The target was an N-acetyltransferase domain-containing protein from Pseudomonadota. Its site was a mostly helical surface of aromatic and aliphatic side chains interspersed with polar ones.

Target sequence: MTFIRRNNPIHFTIIPAQPWHFVTFRTIELAAFETLRQAGAMSGPAGSCSLEELADFHHNGVLLAACPPHSMSVGFIAGKIASEWLHIAEMDVHPNWQRRGIGKQLMQAILRNGQQRGLTGATLTTDKMAEFNARFYATLGFEIVEGEARPPHLAAISEDEIAKGFDPARRVAMRIAF

Starting minibinder, 66 residues: MEEILKRFVDKYYGKYSEEEKERFVEYLKENAEDYEKLLLENIEDPDIREYYEDLKPYFEEYKKRQ

Predicted starting complex, target first:
């Protein structure tokens, strides 16, 4: 199956996002959300970053674009900097470009960015039941963190998730130290 | 017609430095066709529709000069 994979390797670069990429990121996020919507009935608005939120990631955090030659971006990753940690808030790859290693390269690039900035490490949160996601992050060196080991900035994130009705037993935080 | 682009960038990216806004204006000038296509392909999104309506006079003038 290796040579007959669903997606062939492609050439692309990971670069710091520019303001003109933000519309493209929004379209990628909406396309990825639509895939989830098609798996079930959806009645609410699409969950996507506003152009203002993307500008905030760009101005106050880290925002990277995956760009094939001579085309608009096909993926992005967004992180915010809190208490000397890089919290990875969003990563999306356009459905037509998935399973080509773009997500892994986006993760590796944002982690390298955090290391070069001298940050303590990176964190993320994910659904405990999404075992593929947790295994993927573990291959990058992330470890599950609980209790007193949780970096302080995750307290506000957890409080927000609880206030939104998430079951805290379903959420897992992961971190990697630089 | 650069005034249209400057007003657009100021409206949506007012927090950016003047240098960054100037680069965005130059990008829009150099990539007008591709940017219009991106907006039109996603016109059902209300935020993208607003973007397009603000830039539509520029795109129309750009096409006249081609």
């Amino acid at each position: 199956m290796t040579f007959i994979r669903r997606n062939n390797p492609i050439h692309f670069t990971i670069i710091p996002a520019q303001p003109w990429h933000f519309v493209t990121f929004r379209t990628i996020e909406l396309a990825a959300f639509e895939t989830l919507r098609q798996a079930g009935a959806m009645s609410g608005p699409a969950g996507s970053c506003s152009l203002e939120e993307l500008a905030d990631f760009h101005h106050n955090g880290v925002l990277l674009a995956a760009c094939p030659p001579h085309s608009m971006s096909v993926g992005f990753i967004a992180g915010k900097i809190a208490s000397e940690w890089l919290h990875i808030a969003e990563m999306d790859v356009h459905p037509n470009w998935q399973r080509r290693g773009i997500g892994k390269q986006l993760m590796q690039a944002i982690l390298r960015n955090g290391q070069q900035r001298g940050l303590t490490g990176a964190t993320l949160t994910t659904d405990k039941m999404a075992e593929f996601n947790a295994r993927f992050y573990a291959t990058l060196g992330f470890e599950i963190v609980e209790g007193e080991a949780r970096p302080p900035h995750l307290a506000a994130i957890s409080e927000d998730e609880i206030a939104k009705g998430f079951d805290p037993a379903r959420r897992v935080a992961m971190r990697i130290a630089f | 017609m650069e005034e249209i682009l400057k007003r657009f960038v100021d409206k949506y990216y007012g927090k950016y430095s003047e240098e960054e806004k100037e680069r965005f204006v130059e990008y829009l000038k150099e990539n007008a066709e591709d940017y219009e296509k991106l907006l039109l392909e996603n016109i059902e999104d209300p935020d993208i529709r607003e973007y397009y309506e603000d830039l539509k006079p520029y795109f129309e003038e750009y096409k006249k000069r081609q």

The starting design lay across target residues P19, W20, F22 and V23, and also reached others including R26, T27, L51 and H58. All structures and binding effects described here, however plausible, were computed and not measured.

## Variant 1: F24→E

F24, in binder helix 2, rested against target P19 and W20. With glutamate there, the design ranked lower than the start, which remained the running best. The variant could not be placed on the target reliably. The likely cost was trading a ring for a negative charge beside two largely nonpolar side chains.

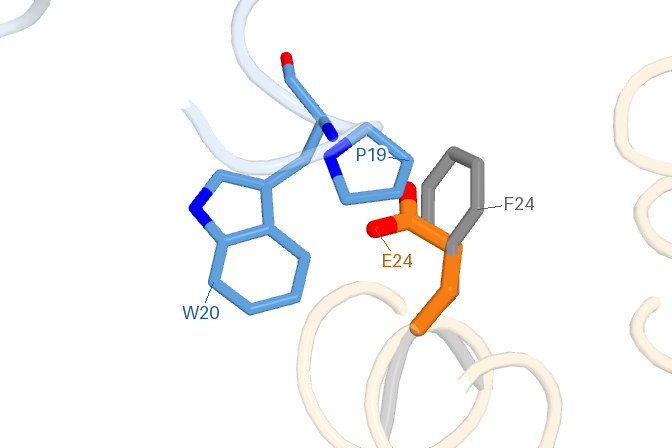
F24→E laid onto the earlier pose near target P19 and W20, with the old side chain gray, the new one orange and target residues blue. The close-ups each come from a single predicted structure, whose polar contacts are dashed; the text follows the consensus of the predictions, so the two can differ.

## Variant 2: Y13→F

This replacement removed the hydroxyl from a binder loop residue lying against target P19 and F22. Predicted binding was greatly improved, and the variant became the running best. F13 kept both partners, while binder K15 reached target H59 and some contacts of binder Y16, D45 and D47 lapsed. This nonpolar patch probably suited a ring with no hydroxyl to strip of water.

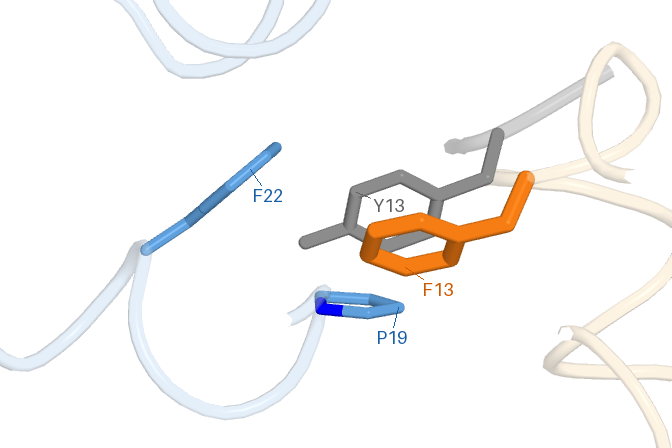
Y13→F beside target P19 and F22.

## Variant 3: Y51→L

In binder helix 3, Y51 touched target V23 and L51. Leucine was predicted to be neutral and was not carried forward. It met target L51 but lost V23, while binder D47 gained a salt bridge to target R26. The smaller hydrophobic side chain may have sufficed, or the loss and gain may have offset each other.

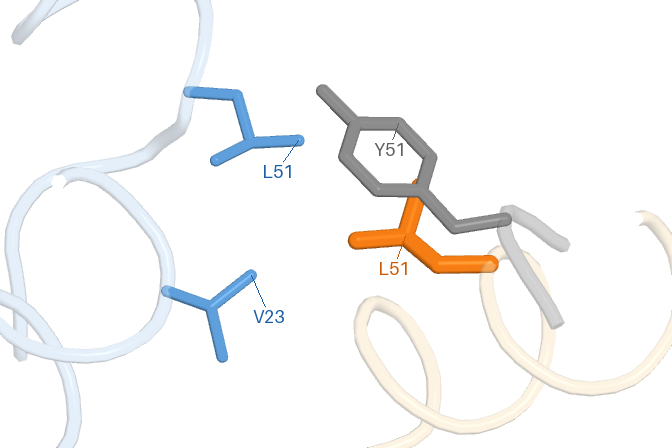
Binder Y51→L with target V23 and L51.

## Variant 4: Y16→W

Binder loop residue Y16 leaned on target P19, H58 and H59. Tryptophan left predicted binding essentially unchanged, so tyrosine stayed. The larger ring added target Q18 and F22 to those partners, while binder K15 lost target H59. Covering more of this surface apparently brought no net benefit.

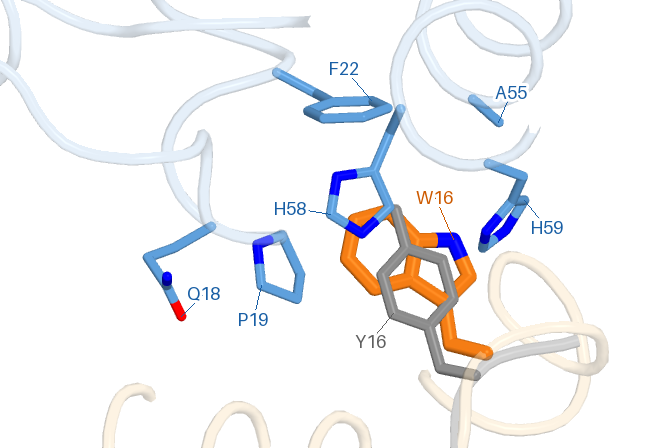
Y16→W among target Q18, P19, F22, A55, H58 and H59.

## Variant 5: E20→R + L39→P + Y51→K

In the running best, binder E20 grazed target H58, binder L39 sat against target V23, and binder Y51 contacted target V23 and L51. The combination ranked far lower and was dropped. No dependable model of the complex emerged. Proline may have disrupted helix 2, and lysine would have brought charge to a nonpolar patch, but no single replacement could be blamed.

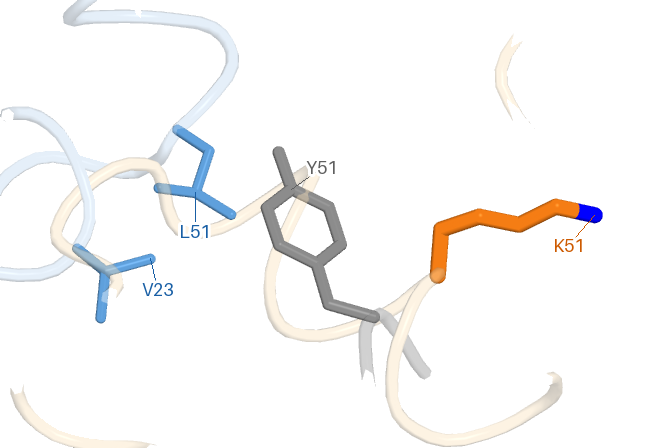
Y51→K superimposed on the earlier pose, with target V23 and L51.

## Variant 6: Y27→F

Y27, in binder helix 2, lay against target W20. Removing its hydroxyl was predicted to weaken binding, and tyrosine was retained. F27 still met W20 and also reached target M72, while binder K15 lost target H59. These contacts did not clearly explain the result. Unlike at position 13, the hydroxyl may have occupied a favorable polar or solvent-exposed setting.

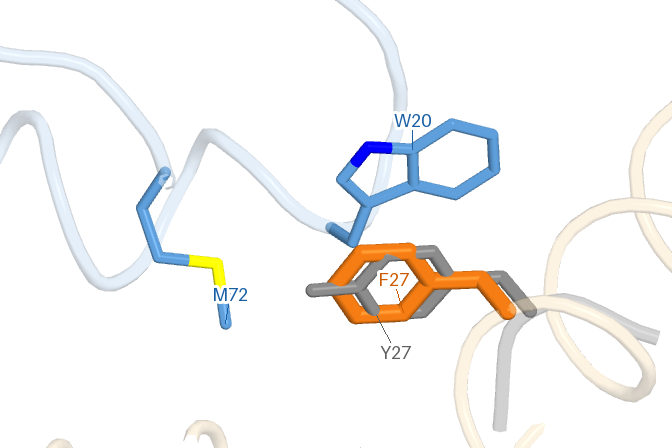
Y27→F next to target W20 and M72.

## Variant 7: F13→E + N42→Y + D45→S

Binder F13 covered target P19 and F22, binder N42 brushed target T27, and binder D45 formed a salt bridge with target R26. Predicted binding was sharply reduced, leaving the running best in place. The variant's position on the target was uncertain. Losing both an aromatic contact and a charge pair was a plausible cause, although added bulk at position 42 could also have contributed.

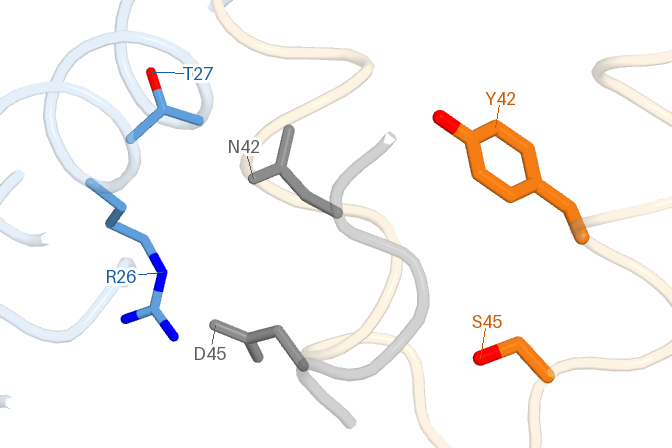
N42→Y + D45→S laid onto the earlier pose, with target R26 and T27.

## Variant 8: L39→I

L39, in binder helix 2, contacted target V23. Its isomer isoleucine was predicted to be strongly deleterious and was not kept. I39 still touched V23, so the contacts offered no explanation. Isoleucine branches closer to the backbone, which may have suited the helix or its local packing less well.

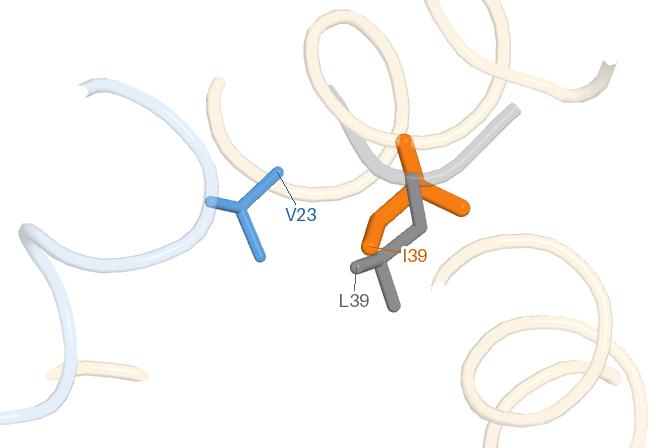
L39→I beside target V23.

## Variant 9: R23→E + L38→A + N42→T

All three positions lay in binder helix 2: R23 skimmed target Q18 and W20, L38 rested on target V23, and N42 made marginal contact with target T27. The variant ranked higher and became the running best, carrying all three replacements forward.

Binder E23 now lay against target W20 and binder T42 against target R26 and T27, whereas A38 only grazed target V23 and T27. Binder Y35 and I48 gained contacts with target V23 and L51, respectively. Less bulk at position 38 may have let the helix settle better, though this variant alone could not assign credit.

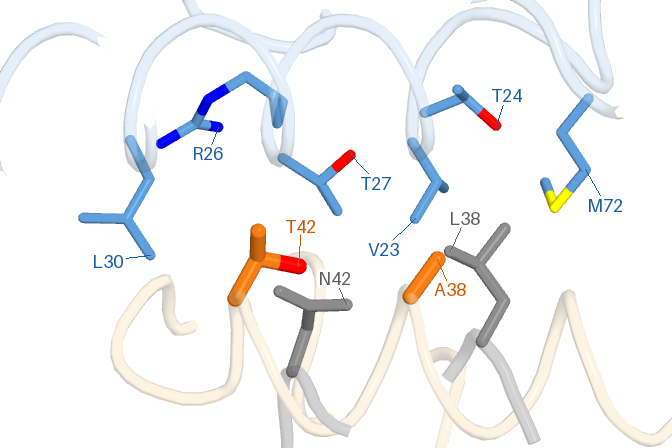
L38→A + N42→T with target V23, T24, R26, T27, L30 and M72.

## Variant 10: K15→T + Y35→F + D47→Y

Binder loop residue K15 lightly touched target H59, while binder Y35 and D47 met target V23 and L51, respectively. This variant was predicted to bind much worse and was set aside. It yielded no trustworthy bound arrangement. Loss of the hydroxyl at position 35 or of the carboxylate at 47 might have mattered, but the three effects could not be separated.

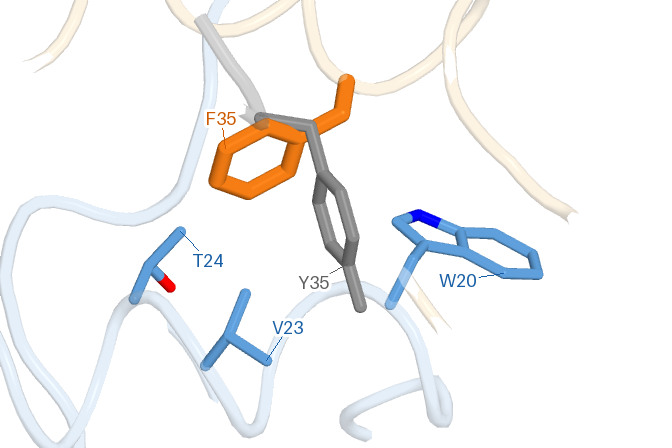
Y35→F near target W20, V23 and T24.

## Variant 11: A38→L

This replacement restored the starting leucine where binder A38 made only glancing contact with target V23 and T27. The design ranked far lower, so alanine stayed. L38 contacted target T24, T27 and M72, but binder T42 lost target R26 and binder I48 lost target L51. The larger side chain probably held its neighbors away from the surface. With E23 and T42 present, this comparison isolated a preference for alanine over leucine.

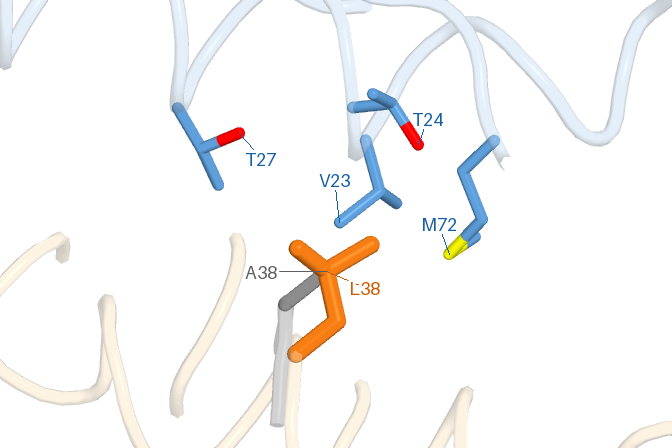
A38→L among target V23, T24, T27 and M72.

## Variant 12: D47→I

D47, in binder helix 3, lay against target L51. Isoleucine was predicted to weaken binding greatly, and aspartate was kept. I47 preserved that contact, but binder T42 lost target R26. Because D47 had paired with R26 in some earlier models, a negative charge near this arginine may have helped even without a direct salt bridge.

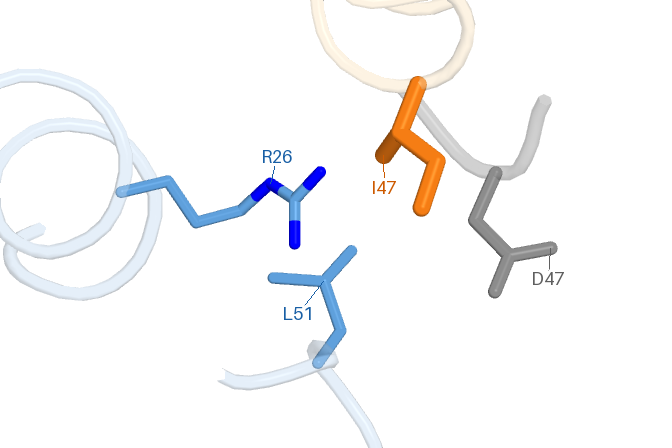
D47→I with target R26 and L51.

## Variant 13: Y16→F

Binder Y16 contacted target P19, H58 and H59. Predicted binding was reduced with phenylalanine, and the running best stood. F16 kept those partners and added target F22. Elsewhere, binder Y12 and F13 reached target L51 and binder E41 hydrogen-bonded to target H94, but binder T42 lost target R26 and binder I48 lost target V23 and L51. Since tryptophan had been tolerated, this position may have preferred a ring bearing a polar group.

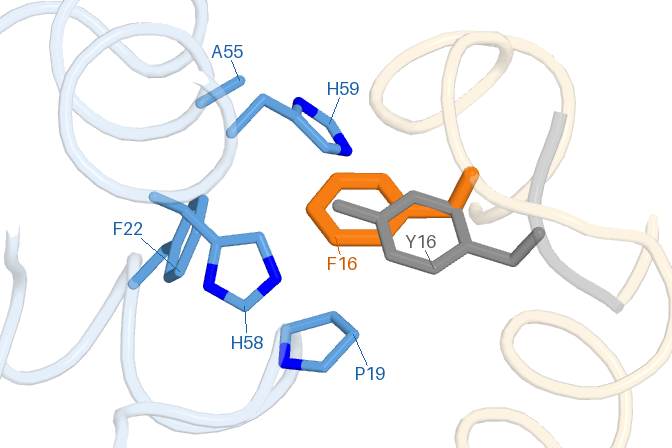
Y16→F among target P19, F22, A55, H58 and H59.

## Variant 14: F24→H

Binder F24 still sat against target P19 and W20. Histidine was predicted to be beneficial, and this variant became the running best. H24 kept only W20, and the binder shifted on the target. Binder F13 gained target V23 and L51, and binder Y27 gained target H21, while binder Y16 left target H58 and H59 and binder L39 left V23. Unlike the glutamate tried earlier, histidine retained a flat ring against W20, and its smaller size may have allowed the new seating.

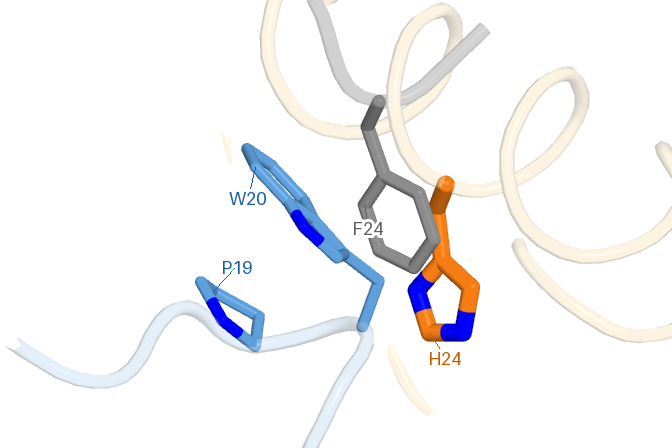
F24→H beside target P19 and W20.

## Variant 15: F13→A + Y27→D + Y51→H

Binder F13 touched target P19, F22, V23 and L51, and binder Y27 met target W20 and H21. Binder Y51 contacted target V23 and L51 and hydrogen-bonded to R26. Replacing all three gave a design that ranked far lower and was discarded. Its binding mode could not be modelled with confidence. The loss of so much aromatic surface was a likely cause, with each replacement's share unresolved.

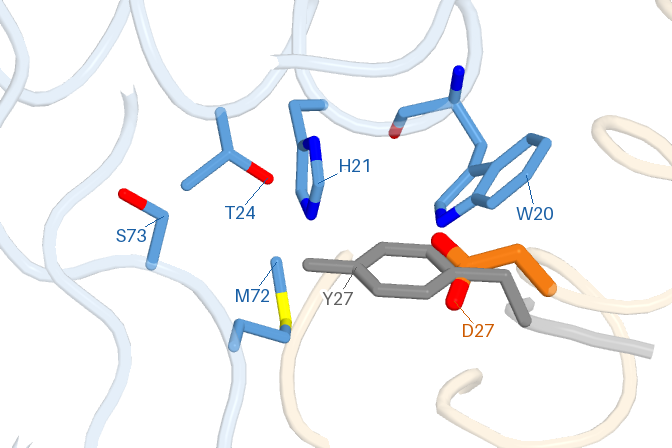
Y27→D overlaid on the earlier pose, with target W20, H21, T24, M72 and S73.

## The final design and what the target favored

Variant 14 was the best overall, carrying Y13→F + R23→E + F24→H + L38→A + N42→T. It ranked far higher than the start, and its interface was predicted with confidence.

Final sequence: MEEILKRFVDKYFGKYSEEEKEEHVEYLKENAEDYEKALLETIEDPDIREYYEDLKPYFEEYKKRQ

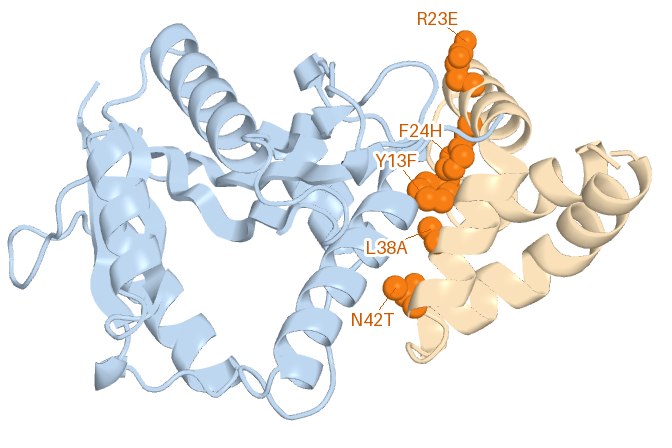
The whole final complex, with the target pale blue, the binder pale orange and side chains that differ from the start as orange spheres.

The predictions favored a binder that covered the target's nonpolar patch of P19, F22, V23 and L51 with phenylalanine at position 13. Binder Y35 and Y51 shared that surface, and leucine was tolerated at 51 in an earlier background. Around target W20, the preferred rings carried polar groups: histidine at binder position 24 and tyrosine at 27. Position 16, beside target P19, accepted tyrosine or tryptophan.

Near target R26, T27 and L30, the predictions favored a small alanine at binder position 38, leucine at 39 and aspartate at 47, which paired with R26 in the final model. Binder E23 and T42 also contacted the target but were never tested alone.

The single replacements to avoid were glutamate at binder position 24, phenylalanine at 16 or 27, leucine at 38, and isoleucine at 39 or 47. Combinations that removed the ring at 13, or paired a helix 2 proline with lysine at 51, were also strongly disfavored. Matching side-chain size and polarity to each patch appeared to matter more for predicted binding than touching more of the target.